Client: I have a nanobody against UDP-4-amino-4,6-dideoxy-N-acetyl-beta-L-altrosamine N-acetyltransferase from Acinetobacter baumannii. How does it sit?

Target: MLDQKNAQLRLLGHDDLEMVLQWRNHDDIRKWMDNSDIITLSDHFAWFERNKNRTDRLFYIFEYQQQPQGYISFVMIPNSTAYEWGFYIKPDAEKGMGQLLGNIALNHAFNKLGLEKGFGQVLSFN

Starting nanobody: QVQLQESGGGLVQPGGSLRLSCAASGTSELSFLLGWYRQAPGKERELVASIMGDSLTAYAESVEGRFTISRDNVKNTLYLQMNSLKPEDTAMYYCRDFFEQSWGQGTQVTVSS

Predicted complex (target, then binder):
Amino acid sequence: MLDQKNAQLRLLGHDDLEMVLQWRNHDDIRKWMDNSDIITLSDHFAWFERNKNRTDRLFYIFEYQQQPQGYISFVMIPNSTAYEWGFYIKPDAEKGMGQLLGNIALNHAFNKLGLEKGFGQVLSFN
Amino acid sequence: QVQLQESGGGLVQPGGSLRLSCAASGTSELSFLLGWYRQAPGKERELVASIMGDSLTAYAESVEGRFTISRDNVKNTLYLQMNSLKPEDTAMYYCRDFFEQSWGQGTQVTVSS
């Protein structure tokens, strides 16, 4: 049974990039993205280098019991202070993991921000 | 309008500790999404810790287990507790409210033997 107190976040790091790319390029995840093309490893590393120090975006790894399970992004909408946010769970995650992450992210943001606008690229739970 | 002021930096030996503070002034509260950045001379600024809401924290790999971000909503203040400091932590440290468009002056942390 999944327990919210076993969930945690950490910032996306260089050593996460291959793992996240495998998730992102999986058919079950890719088909829900605005850009559903296959991303190459070199493009993914280049993307990280361009984005890691930008102050208008944040990227996290979602962990359950200290094991990576998912990915969260916040990207500032151009000409705004509002953020577009999305998240997805790795393809072979335990049933209910996506709902756990969604509840954590959406409930916290909704209750504290009074969201002006947002959309989630939330992959359905398996 | 929120104005942010960092304090608590200083000179410390390797292995030492410092606690940084970021005070917000005016009538506005610190926002939902806050962080600490650092910038060493000749390097790009980097995010070292973030806090979402009251307690959902995340850290850069280089500081995980050594730094702790926290906030006090009564004092309207963000903190960074830095333990086991290394020379590589030497940098100017800035707090960031992600809904603000400006940076403060920062507070210098210098770790040297």

Consultant: Numbering each chain sequentially, the binder's CDR2 lies against target Leu9 to Leu11, Tyr60 and Phe74. CDR1 reaches the helix around target His108, CDR3 meets target Leu58 and Tyr83, and the framework touches the target loop carrying Asn53 and Thr55. All structures and binding effects here, however believable, are computed rather than measured.

Client: The first step is L33W+A58N. Binder Leu33 touches target Leu58, and binder Ala58 nestles against target Leu9, Arg10, Leu11 and Tyr60.

Consultant: Predicted affinity decreases sharply, and the variant cannot be placed reliably. Both side chains grow, so either may crowd the interface. We keep the start as the parent sequence.

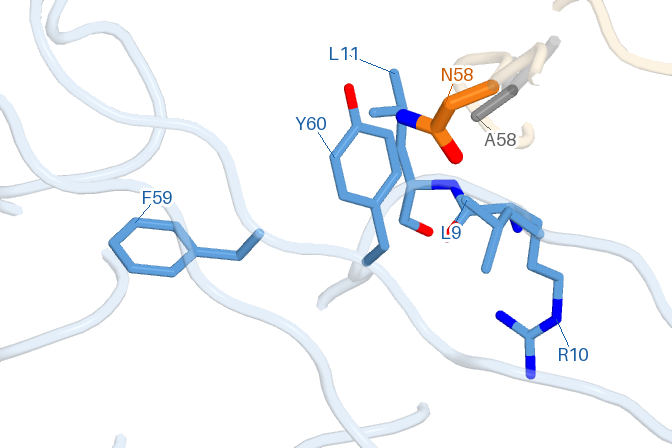
A58N laid onto the parent's pose near target Leu9, Arg10, Leu11 and Tyr60, with the old side chain gray, the new one orange and target residues blue. Throughout, dashed lines are the polar contacts of just the one model drawn; a bond that most other predictions lack is treated as absent in the text.

Client: What about G53E+F98Y? Binder Gly53 grazes target His108, while Phe98 contacts target Leu58 and hydrogen-bonds through its backbone to target Tyr83.

Consultant: Predicted affinity decreases. With no dependable pose, the effects of the added charge and the added hydroxyl cannot be separated.

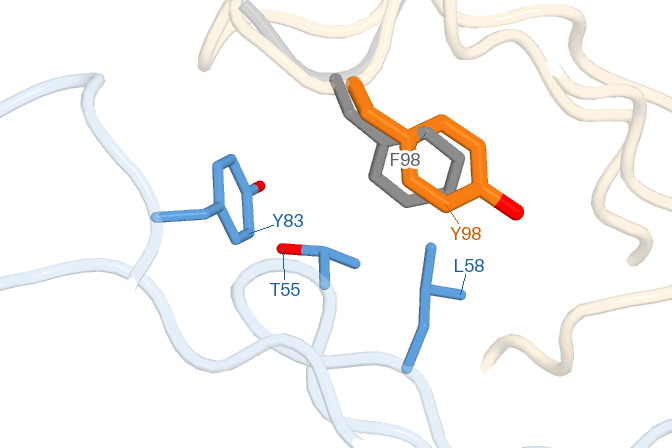
F98Y laid onto the parent's pose beside target Thr55, Leu58 and Tyr83.

Client: And G53Y+A58W, replacing that glycine by target His108 and the alanine by target Leu9 to Leu11?

Consultant: The pair decreases predicted affinity and leaves the binding mode uncertain. Large rings may not fit where such small residues sit.

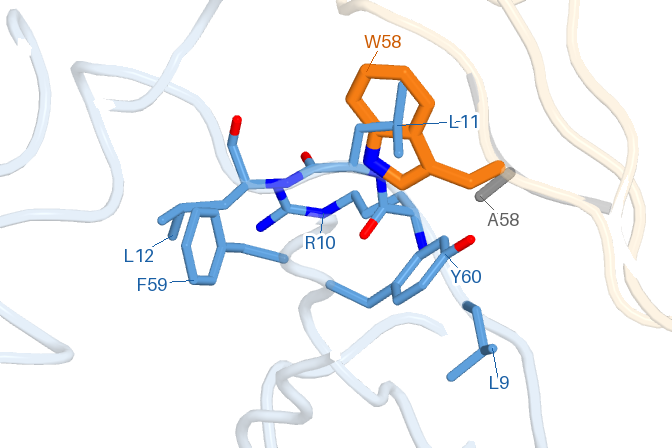
A58W laid onto the parent's pose near target Leu9 to Leu12 and Tyr60.

Client: What does A58F do alone, at the same contact with target Leu9 to Leu11 and Tyr60?

Consultant: It decreases predicted affinity, again without a trustworthy pose. Alanine's methyl group probably fills the available space already.

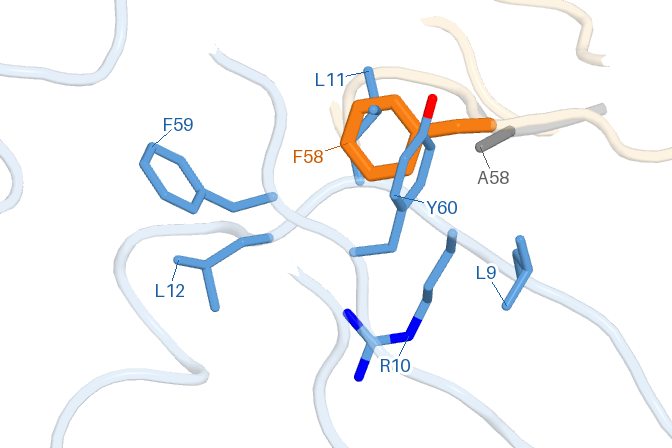
A58F laid onto the parent's pose near target Leu9 to Leu12 and Tyr60.

Client: Next is F98P, changing the residue that meets target Leu58 and Tyr83.

Consultant: There is a decrease in predicted affinity, and no clear placement. Proline removes the aromatic ring and constrains the backbone, which could disturb both contacts.

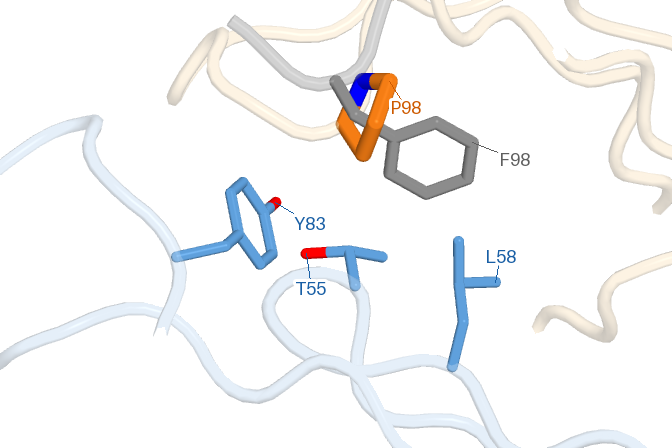
F98P laid onto the parent's pose beside target Thr55, Leu58 and Tyr83.

Client: How about R96F? This CDR3 arginine only brushes target Thr55.

Consultant: Predicted affinity increases greatly, making this the parent sequence. Phe96 rests against target Thr55, while binder Tyr37 loses that contact. Binder Gln101 now hydrogen-bonds to the threonine's side chain and backbone and touches target Met76. Replacing a flexible, charged side chain with a ring seems to help CDR3 settle around Thr55.

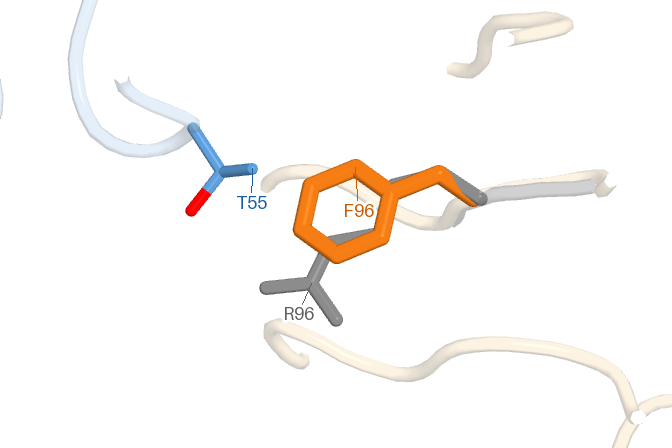
R96F beside target Thr55.

Client: Then M52A+F98Y? Binder Met52 lies against target Phe74, and Phe98 now meets target Thr55 as well as Leu58 and Tyr83.

Consultant: Predicted affinity decreases steeply, with no reliable pose. Alanine may leave a hydrophobic gap, but Tyr98, present in an earlier decrease too, is also suspect.

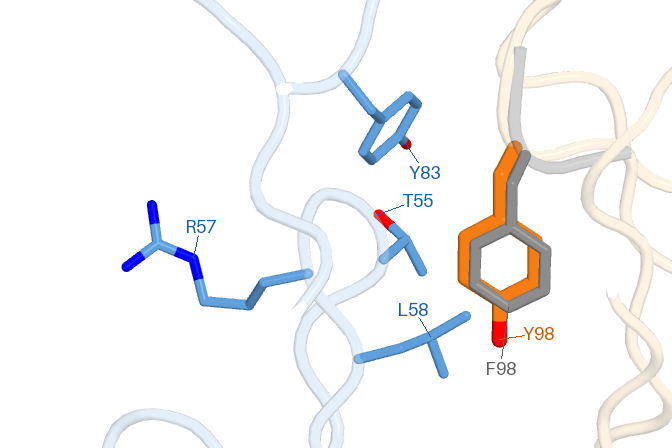
F98Y near target Thr55, Arg57, Leu58 and Tyr83.

Client: Consider L56F+Q101G. Binder Leu56 touches target Leu9 and Ile104, and Gln101 makes those bonds to target Thr55.

Consultant: A large decrease in predicted affinity follows, and the pose is unresolved. Glycine cannot make glutamine's side-chain bonds, though the bulkier Phe56 may contribute too.

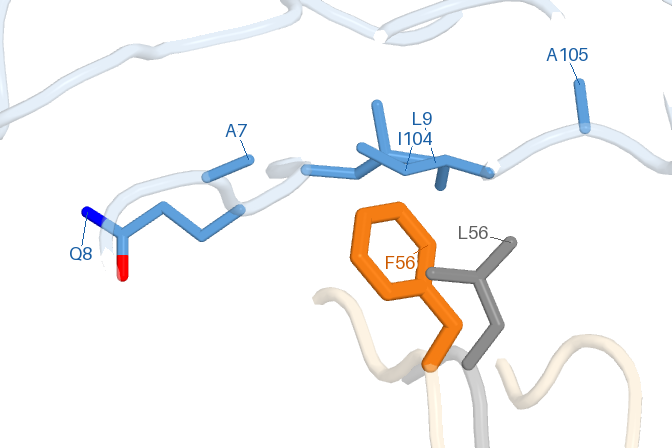
L56F near target Leu9, Ile104 and Ala105.

Client: What if F98W enlarges the ring next to target Thr55, Leu58 and Tyr83?

Consultant: Predicted affinity decreases strongly. Trp98 reaches more of the target, including Phe74 to Met76, and bonds to the Thr55 backbone. However, its backbone bond to target Tyr83 disappears, as do one Gln101 bond to Thr55 and the backbone pairing of binder Tyr59 with target Leu11. The larger ring apparently shifts the binder out of register.

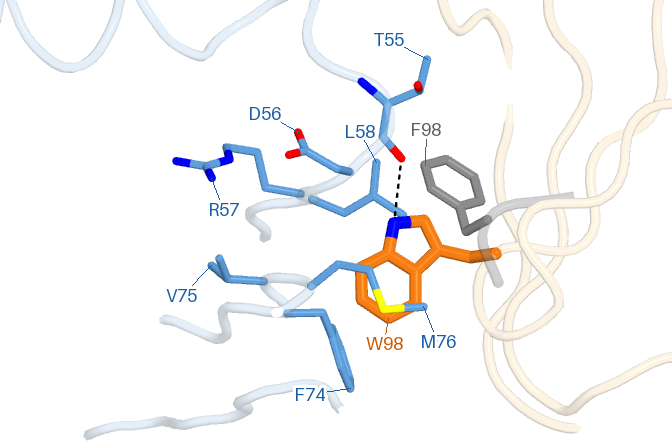
F98W among target Thr55 to Leu58 and Phe74 to Met76.

Client: And L56G+F99M? Binder Leu56 contacts target Leu9 and Ile104, and Phe99 contacts target Thr81 and Tyr83.

Consultant: Predicted affinity is essentially unchanged, so the parent sequence stays. Gly56 only skims target His108, Met99 keeps the contact with target Tyr83, and the framework's bonds rearrange around target Asn53 and Arg54. Either neither original side chain is essential or the changes offset each other.

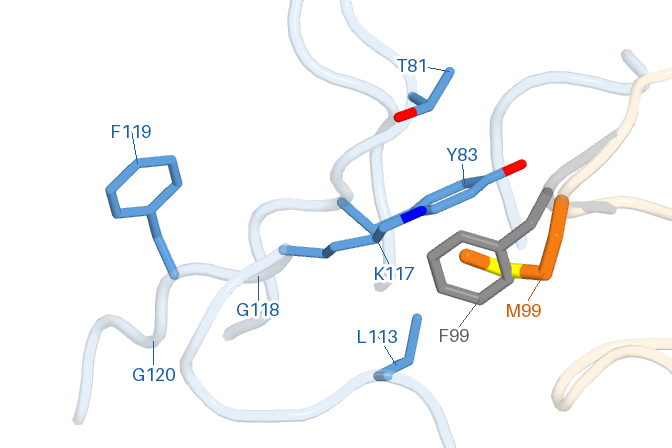
F99M near target Thr81, Tyr83 and Leu113.

Client: What happens with S50I? Binder Ser50 hydrogen-bonds to target Tyr60.

Consultant: Predicted affinity decreases substantially, and no convincing pose emerges. Isoleucine lacks the hydroxyl and adds branched bulk where a small polar group seems to fit.

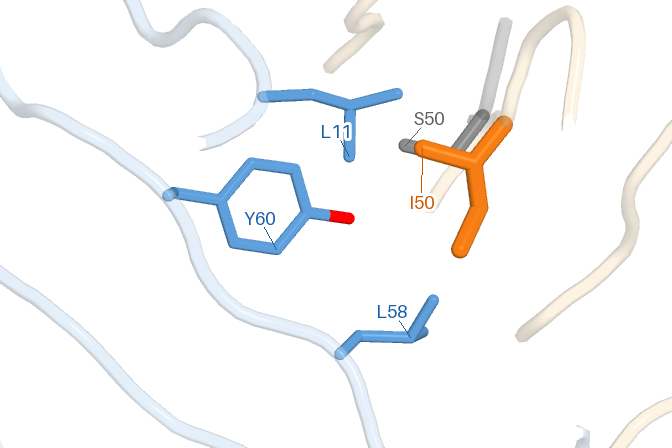
S50I near target Leu11, Leu58 and Tyr60.

Client: Now F32Y+F99V. Binder Phe32 lies on target His108 and Ala109, and Phe99 on target Thr81 and Tyr83.

Consultant: Predicted affinity increases, and both mutations enter the parent sequence. Tyr32 moves against target Leu113, Val99 makes only glancing contacts, and binder Leu33 gains target Tyr83. The smaller valine may make room for Leu33, although neither mutation is tested alone.

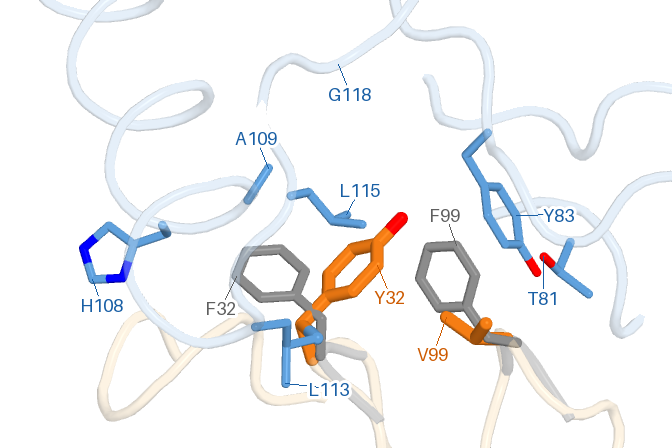
F32Y+F99V near target Thr81, Tyr83, His108, Ala109 and Leu113.

Client: What of M52I+D54P? Binder Met52 touches target Phe74, His108 and Ala109, with a backbone bond to His108, and Asp54 forms a salt bridge with target Lys112.

Consultant: Together they increase predicted affinity and are carried forward. Ile52 sits among target Tyr60, Phe74 and Phe110, while Pro54 has no lasting target contact. Binder Tyr32 bonds to the backbone of target His108, and binder Leu56 trades target Ile104 for Phe110. Better hydrophobic packing, perhaps with a stiffer loop, may outweigh the lost salt bridge.

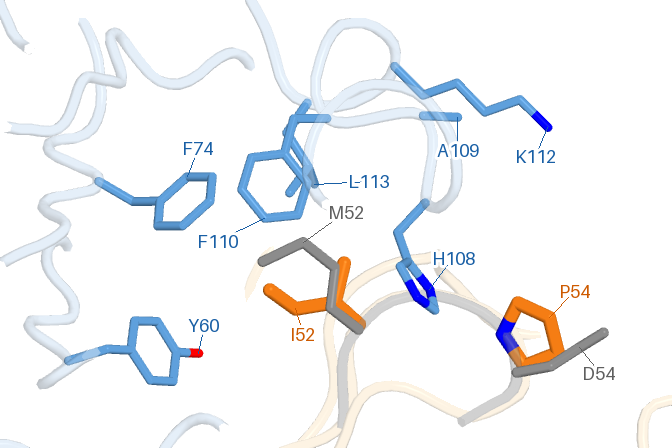
M52I+D54P near target Tyr60, Phe74, Phe110 and Lys112.

Client: How does A58Y fare here? The alanine still sits against target Leu9 to Leu11 and Tyr60.

Consultant: It brings a large decrease in predicted affinity and no credible pose. As with phenylalanine, lack of room is the likely cause.

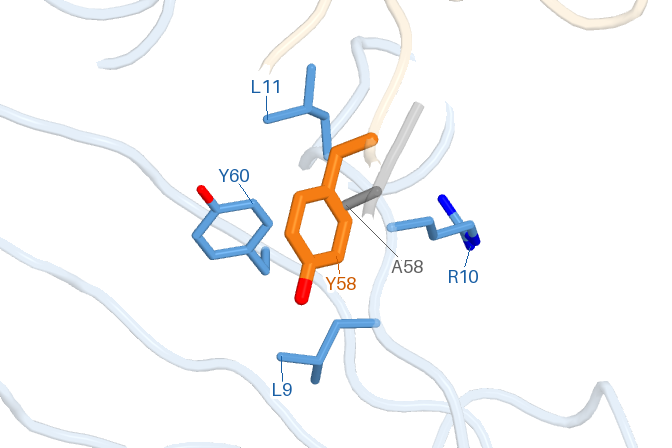
A58Y near target Leu9, Arg10, Leu11 and Tyr60.

Client: And L33W by itself? Binder Leu33 now touches target Leu58, Tyr83 and Leu113.

Consultant: Predicted affinity decreases markedly. Trp33 keeps those partners, adds target Phe74 and hydrogen-bonds to target Tyr60. Yet binder Ile52 loses target Tyr60, and Tyr32 loses target Ala109, suggesting that the tryptophan displaces well-seated neighbors.

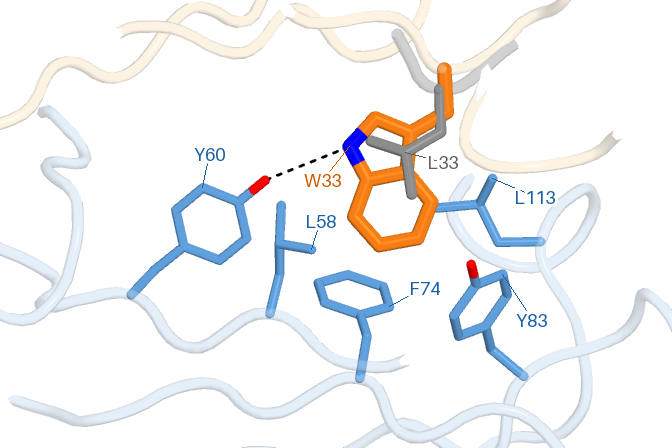
L33W among target Leu58, Tyr60, Phe74, Tyr83 and Leu113.

Client: What about F98V, shrinking the residue that meets target Thr55, Leu58 and Tyr83?

Consultant: The decrease in predicted affinity is large. Val98 retains target Leu58 and the backbone bond to Tyr83 but no longer reaches Thr55, and binder Tyr32 leaves target His108 and Ala109. Since larger and smaller replacements both do poorly, phenylalanine's particular shape probably matters.

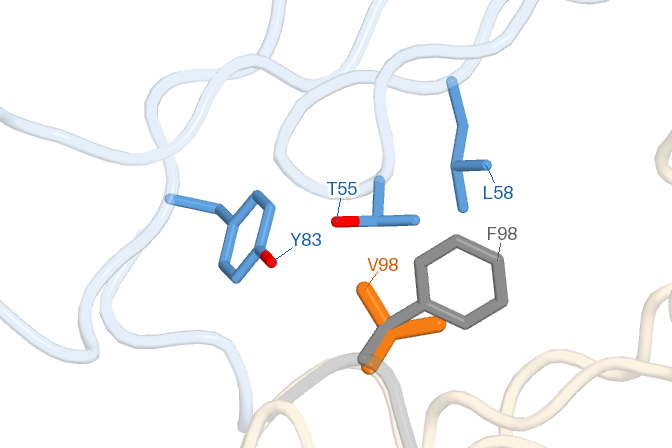
F98V near target Thr55, Leu58 and Tyr83.

Client: Take Y59R. Binder Tyr59 pairs backbone to backbone with target Leu11.

Consultant: Predicted affinity holds about level, and the parent sequence stays. Arg59 keeps the pairing, which needs no particular side chain. At target Asn53, backbone bonds from binder Arg45 and Leu47 replace the bond from Glu44.

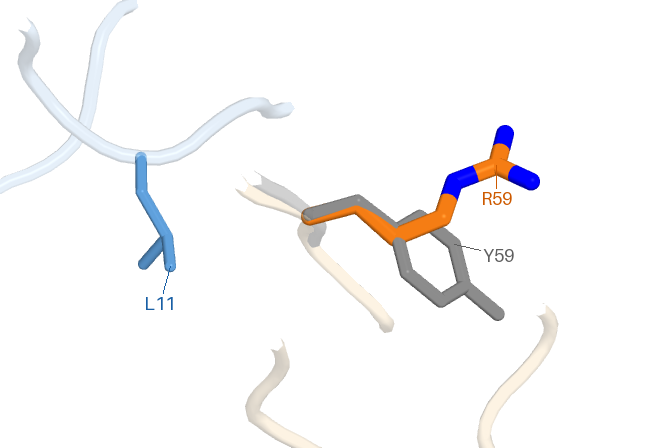
Y59R beside target Leu11.

Client: What about I52L+F96R? Binder Ile52 contacts target Tyr60, Phe74 and Phe110, and Phe96 contacts target Thr55.

Consultant: Predicted affinity decreases by a wide margin. Leu52 keeps target Phe74 and gains Ala109 but loses Tyr60 and Phe110, while binder Tyr32 loses target His108 and Lys112. Arg96 does bond to the backbone of target Thr55. Undoing the earlier gain at 96 plausibly hurts, but leucine's different branching may too.

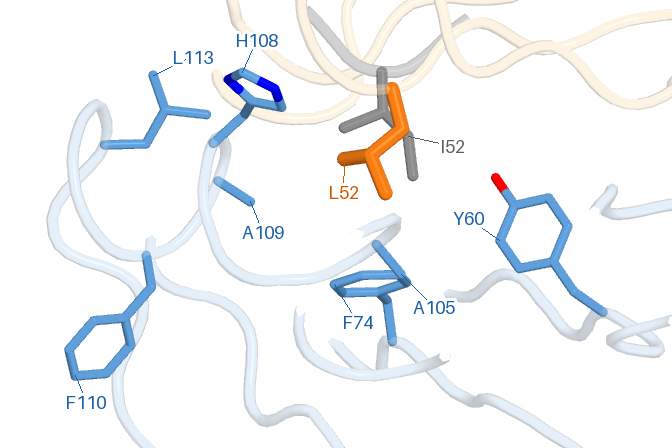
I52L near target Tyr60, Phe74, Ala109 and Phe110.

Client: And Y59H, at that backbone pairing with target Leu11?

Consultant: Predicted affinity hardly moves, and the mutation is not kept. His59 preserves the pairing, again suggesting that the backbone does the work.

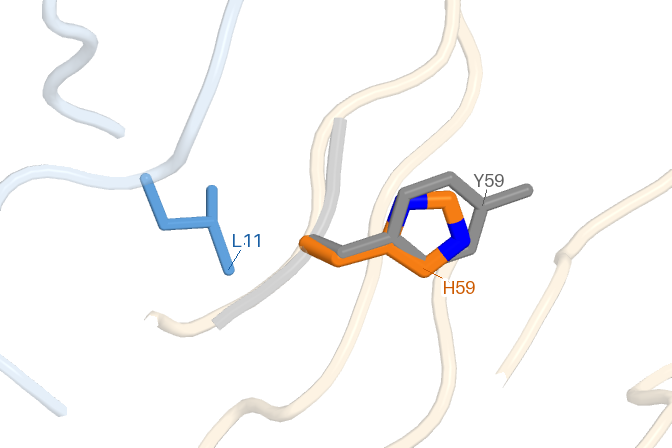
Y59H beside target Leu11.

Client: Which design comes out best?

Consultant: The one carrying F32Y+M52I+D54P+R96F+F99V. Its modelled interface is confident, and its predicted affinity is far above that of the start.

Final nanobody: QVQLQESGGGLVQPGGSLRLSCAASGTSELSYLLGWYRQAPGKERELVASIIGPSLTAYAESVEGRFTISRDNVKNTLYLQMNSLKPEDTAMYYCFDFVEQSWGQGTQVTVSS

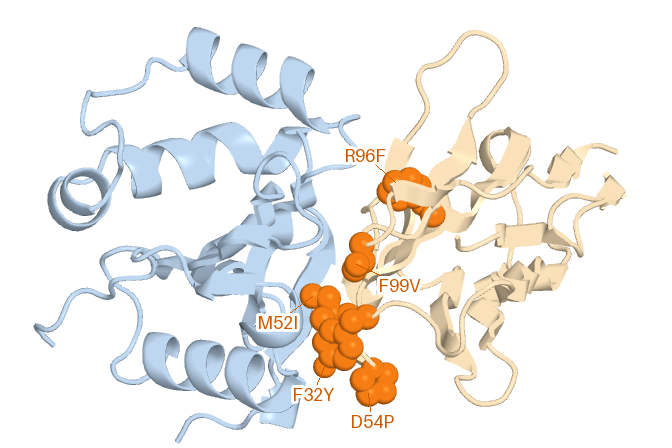
The final complex, with the target pale blue, the binder pale orange and side chains that differ from the start as orange spheres.

Client: So what does this target want from a binder?

Consultant: The predictions favor closely fitted hydrophobic side chains supported by hydrogen bonds. Around target Thr55 and Leu58, they favor binder Phe96 and Phe98, with Gln101 supplying polar bonds. Binder Leu33 suits target Leu58, Tyr83 and Leu113, and Ser50 suits the bond to target Tyr60. Ile52 among the target's aromatic rings and Tyr32 by target His108 also look favorable, though each arrives with another mutation.

Binder position 58 appears to need a small residue, whereas 59 tolerates different side chains and 99 need not be aromatic. The predictions argue against rings at 58, tryptophan at 33, isoleucine at 50, arginine at 96 and replacing Phe98. Extra contacts from a bigger side chain seem not to pay when they unseat the residues around it.